User: How can a binder hold a surface that mixes greasy side chains with charged groups and exposed backbone? The target is a bacterial DinB family protein, and the starting design is an 88-residue minibinder.

Target: MPENGSTLAVFYENWLNYQNLLIKAIAPLSSEQLTQRADPRLRSIDTIMRHIIGARARWFYLMMGIGGEEFANLGGWDRRDAPERSAAELVHGLEKTWSVMYEAISSWTEEDWHITYQNDPGDEPETLTRQWIIWHLIEHDIHHGGEVSLTLGMHGLQAPDL

Starting binder: MKEANKVIFKVVKEKFDSGSEEWKKEAIAEIKKYAKEQGFDKKKRRIAAQRAQATVSATKQTGDPEKAEKLFPNLVSDDDDDDDFLDF

The predicted pose of the binder on its target:
Amino acid sequence: MPENGSTLAVFYENWLNYQNLLIKAIAPLSSEQLTQRADPRLRSIDTIMRHIIGARARWFYLMMGIGGEEFANLGGWDRRDAPERSAAELVHGLEKTWSVMYEAISSWTEEDWHITYQNDPGDEPETLTRQWIIWHLIEHDIHHGGEVSLTLGMHGLQAPDL
Amino acid sequence: MKEANKVIFKVVKEKFDSGSEEWKKEAIAEIKKYAKEQGFDKKKRRIAAQRAQATVSATKQTGDPEKAEKLFPNLVSDDDDDDDFLDF
């Protein structure tokens, strides 16, 4: 468990605070509001949120082997043919992925953070640490959260207030 | 990309079943070769490699390529138009 006030604990607390801002923004949305897009060529709020959840699950389960078959199911939420989700379902997906990620990370020793994985993005294979994977999931949440925030604002809805 | 998805699962299954200690690396390398032979552009080659990696990873985690295919059906059936978001 990270000690109170540690650098790691600060990053984790604020990653959760960011998720809670997303939850606050999307929880009151109707199914109709979740289908809104910033542009017809871009993804809906629902699709973007399913992608946040799916990416968390795939990086944890497919890359690191953490989360089991529950995460295998969540990893498919952003398939092109996957169903749209209600606000309640999206909130549940965020909370469930967070709970599993936090439990795993809380158990990691310094050595565990340096465990590596091979990633082959098509051109050159690369070696990734757990440190990088966690950073990537943080930036991924924020990047796509920015898309959600823009879409909400364009439709006159309350966006996450950082 | 539908035909490529079928090839990916076939190759991954064959390499996994072979018992090779390097089956994951061999499967991905074979799919990269297949993509080049099919004339895929850089984007499609990257998507093929990423799908191969996902399929290999699912096979590793489940120990069963048939179960892995069922868990991630979008790896076998769909159009590649939005696949530049597959990593994330």

Advisor: It has to cover nonpolar surface while giving polar groups partners to replace the water they lose. All structures and binding effects here are computed, not measured.

User: What does A58L/L75I in the binder do to binding?

Advisor: It is predicted to strengthen binding. On helix 3, A58 only grazes target L62, whereas leucine rests against it. On helix 4, I75 reaches target L62 and A72, where L75 has no lasting contact, though binder L71 loses target A72. Better nonpolar coverage may explain the gain, and both substitutions enter the running best.

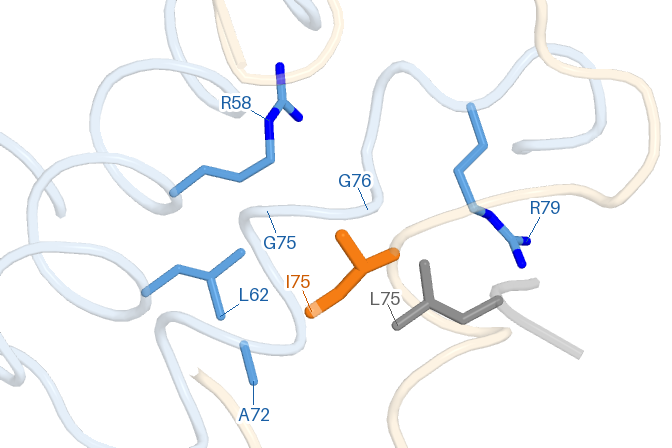
L75I near target L62 and A72, with the old binder overlaid on the new pose, old side chain gray, new orange and target residues blue. Dashes in these pictures mark polar contacts in a single prediction; the text follows the consensus of the predictions, so the two can differ.

User: Is A49Y/L86M an upgrade over the running best?

Advisor: No, it's a predicted sideways move. Tyrosine on helix 3 lies against target P121 and G122, which alanine only skims. In the binder's tail, methionine loses leucine's contact with target R58 and backbone hydrogen bond to target W59. The effects may cancel, and neither substitution stays.

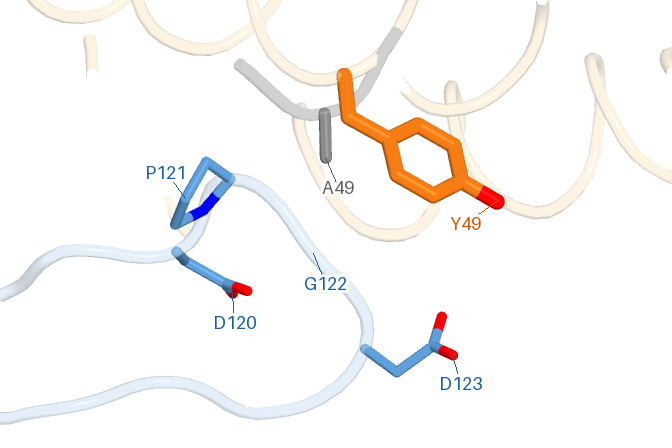
A49Y beside target P121 and G122.

User: Is the S57G variant predicted to bind more weakly or more strongly than the running best?

Advisor: Probably neither, so serine stays. On helix 3, it touches target L62 and hydrogen-bonds to that residue's backbone. Glycine loses nearly all of this, perhaps offset by binder F88 meeting target W59.

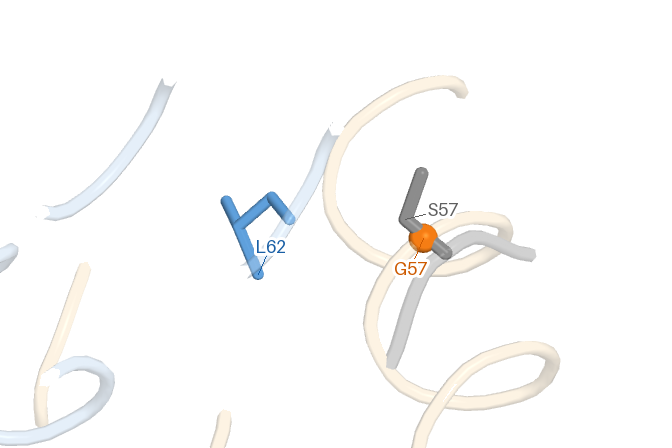
S57G beside target L62.

User: What happens to binding in the L58Y/D79S variant?

Advisor: It likely drops sharply. Tyrosine reaches beyond target L62 to Y61 and A72, hydrogen-bonding to the latter's backbone. However, binder Q61 loses its bond to the target L62 backbone, and binder I75 loses target A72, suggesting that the ring crowds its neighbours. In the tail, serine gives up a faint contact with target R80.

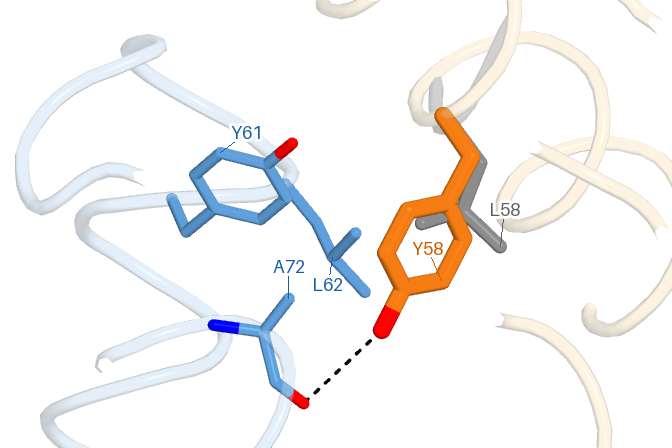
L58Y among target Y61, L62 and A72.

User: What happens when the binder carries L58Y/D79N?

Advisor: Binding probably deteriorates greatly. Asparagine keeps the faint contact with target R80, and tyrosine makes the same contacts as before. Binder Q61 again loses its hydrogen bond, while binder I75 leaves target L62. The shared tyrosine is the likely cause, though it is not tested alone.

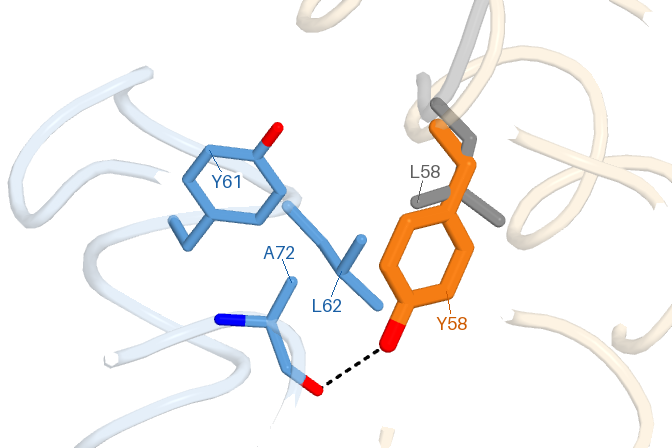
L58Y with target Y61, L62 and A72.

User: What does I75F do to binding?

Advisor: Nothing notable is predicted, so isoleucine stays. Phenylalanine keeps target L62 and A72 and adds target R58 and G75. Binder D78 also gains a backbone hydrogen bond with target D81, but this brings two negative charges close, possibly offsetting the gains.

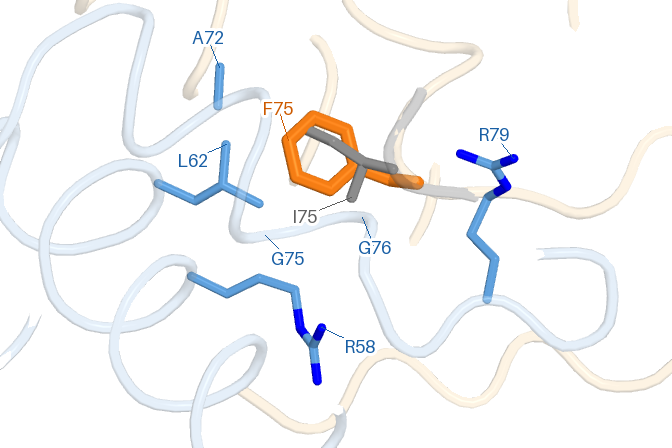
I75F near target R58, L62, A72 and G75.

User: Is Q61H an upgrade for binding?

Advisor: No, it's a predicted downgrade. On helix 3, glutamine lies against target Y61 and G65 and hydrogen-bonds to the target L62 backbone. Histidine keeps all three and adds a bond to the target Y61 backbone, so the contacts don't explain the loss.

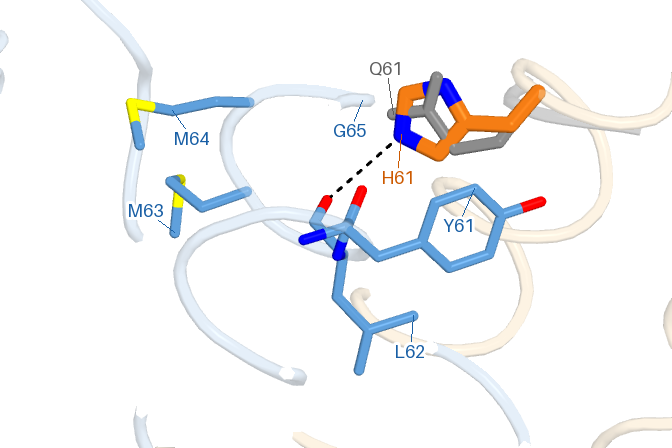
Q61H beside target Y61, L62 and G65.

User: Would the D87M variant be expected to bind more weakly or more strongly?

Advisor: It is predicted to bind more strongly, and the substitution joins the running best. In the tail, aspartate touches target W59 and hydrogen-bonds to target H136 and H140, while methionine merely brushes target W59 and H140. Removing a partly buried charge might help, but the contacts alone don't account for the gain.

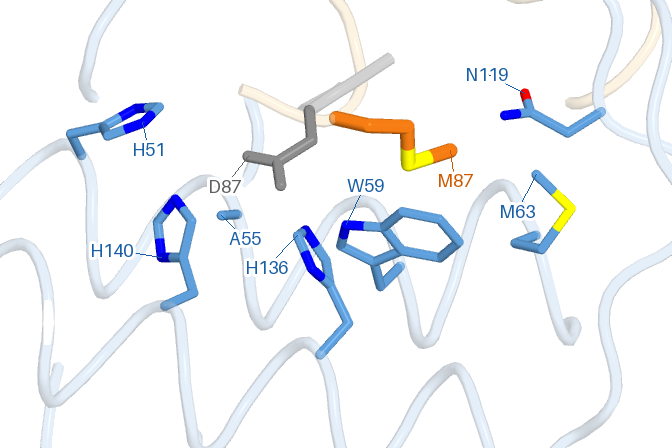
D87M near target W59, H136 and H140.

User: What happens to binding in the R46K/F85W variant?

Advisor: It likely stays put, and neither substitution is kept. Lysine on helix 3 sits more firmly against target P121 than arginine does. In the tail, phenylalanine's glancing contact with target R58 gives way to a tryptophan with no steady partner.

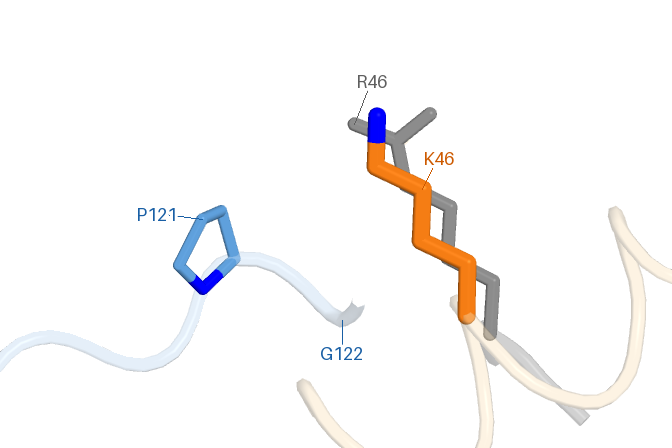
R46K beside target P121 and G122.

User: What happens when the binder carries Q61V/L71Q?

Advisor: Binding probably deteriorates sharply. Valine still touches target Y61 and G65, but its side chain cannot make glutamine's hydrogen bonds to the target backbone. On helix 4, position 71 trades contact with target E69 for a hydrogen bond to target Y61, and binder K67 loses its salt bridge to target E69. Either substitution could contribute.

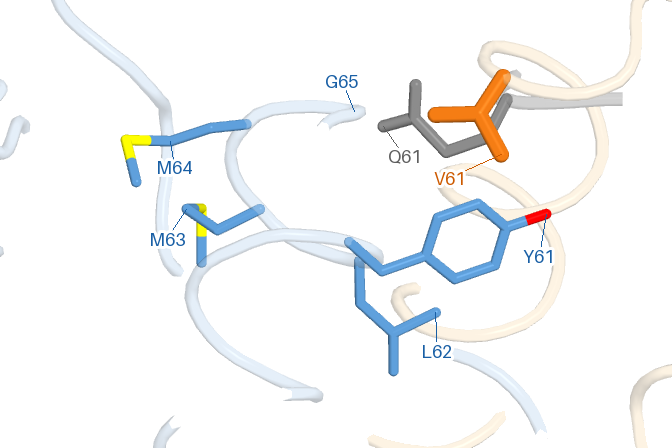
Q61V beside target Y61, L62 and G65.

User: What does Q61V/F85W do to binding?

Advisor: It is expected to weaken binding. Valine again loses the bonds to the target backbone and now touches only target Y61, while tryptophan finds no lasting partner. Since F85W also appears in a neutral variant, valine is the likelier cause.

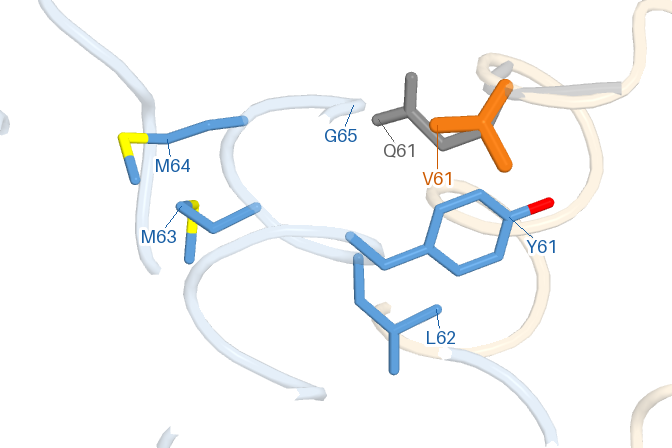
Q61V with target residues Y61 through G65.

User: Is L58Y/F88L an upgrade over the running best?

Advisor: No, it's a large predicted downgrade. Tyrosine again spreads across target Y61, L62 and A72, and binder Q61 again loses its bond to target L62. At the tail's tip, leucine swaps a faint contact with target R58 for faint ones with target H51 and H140. The recurring pattern points toward tyrosine.

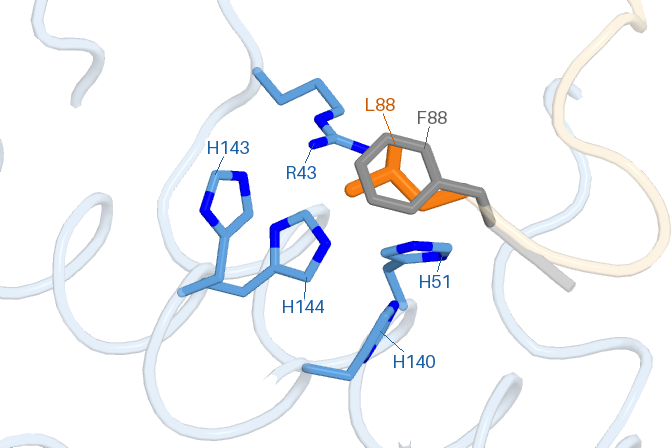
F88L near target H51 and H140.

User: Is the A54V/F85W variant predicted to bind more weakly or more strongly?

Advisor: It is expected to bind more strongly, and both substitutions are kept. Valine on helix 3 reaches target L62, where alanine has no steady contact. Tryptophan now settles against target R43, T47 and H51, replacing phenylalanine's light touch on target R58, which binder M87 engages instead. Valine may fill a gap and tryptophan may anchor the tail, but their contributions can't be separated.

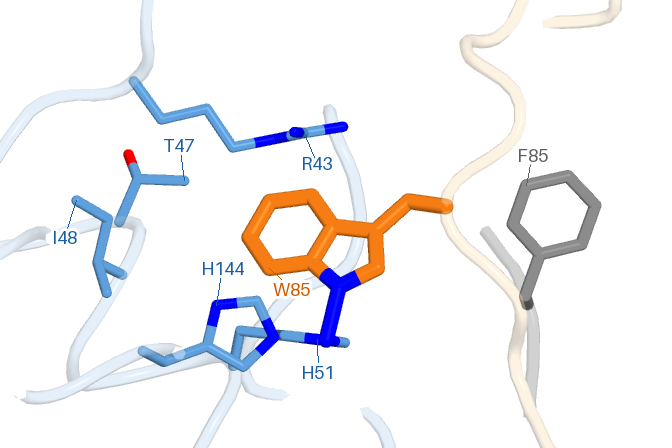
F85W near target R43, T47 and H51, with the old binder overlaid on the new pose.

User: What happens to binding in the L58M variant?

Advisor: It likely goes down. Both side chains touch target L62, but amid other shifts, binder S57 loses its bond to that residue's backbone and binder W85 loses target R43. Branched leucine may hold the interface in register better than flexible methionine.

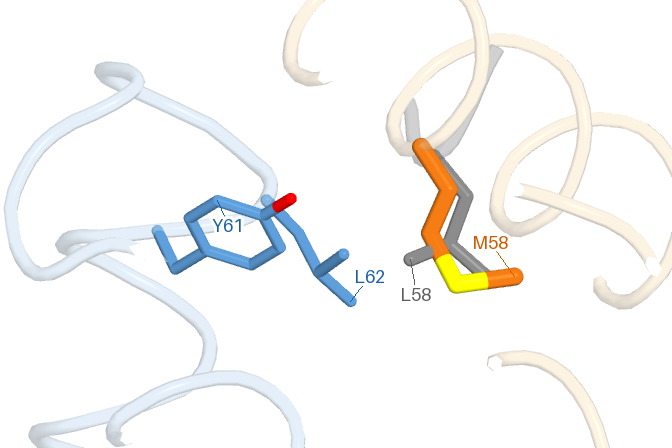
L58M beside target Y61 and L62.

User: What happens when the binder carries M87D?

Advisor: Binding probably stays level, so methionine remains. Aspartate exchanges methionine's contacts with target R58 for hydrogen bonds to target W59, H136 and H140. Methionine's earlier advantage thus seems to depend on the surrounding sequence.

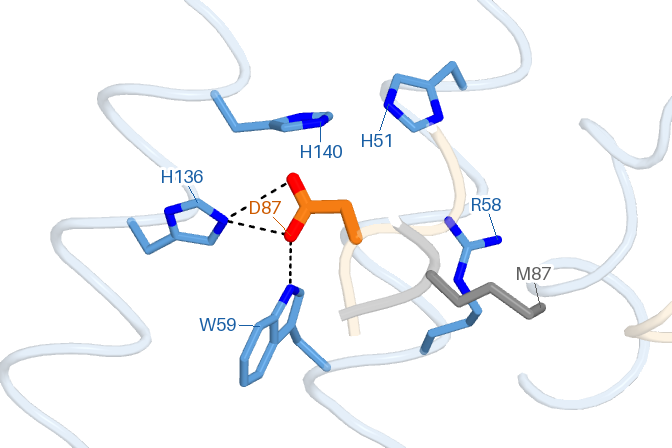
M87D near target R58, W59, H136 and H140.

User: What does R46K/F88S do to binding?

Advisor: Predicted binding holds steady, and neither substitution is kept. Lysine forms a salt bridge with target D123, where arginine only skims target P121 and G122. Serine replaces phenylalanine's packing against target W59, L62 and M63 with a backbone hydrogen bond to target H136, and other tail contacts loosen. Gains and losses may balance.

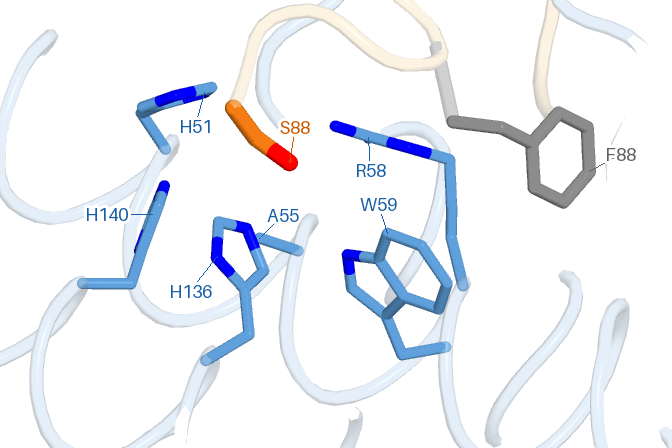
F88S near target W59 and H136, with the old binder overlaid on the new pose.

User: Which design is best overall?

Advisor: The one carrying A54V/A58L/L75I/F85W/D87M, which is predicted to bind far better than the start and has a confidently modelled interface.

Final binder: MKEANKVIFKVVKEKFDSGSEEWKKEAIAEIKKYAKEQGFDKKKRRIAAQRAQVTVSLTKQTGDPEKAEKLFPNIVSDDDDDDDWLMF

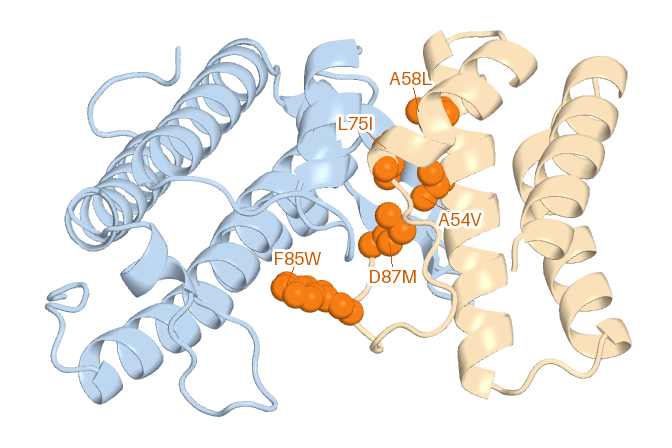
The final complex, with the target pale blue, the binder pale orange and side chains that differ from the start as orange spheres.

User: What does this target want from a binder?

Advisor: The predictions favor branched nonpolar side chains around target L62, supplied by binder V54, L58 and I75. Beside them, they favor glutamine at binder position 61, hydrogen-bonding to the target backbone. Complementary charges surround this core: binder K32 and K67 pair with target D120 and E69, and the tail's aspartates meet target R43 and R80.

Binder W85, M87 and F88 add packing in the final model, but tail contacts shift between variants, so those preferences are less certain. The predictions argue against tyrosine or methionine at binder position 58 and histidine or valine at 61, although tyrosine and valine appear only alongside other substitutions. Extra contacts are a poor guide by themselves, especially when a larger side chain disturbs those its neighbours already make.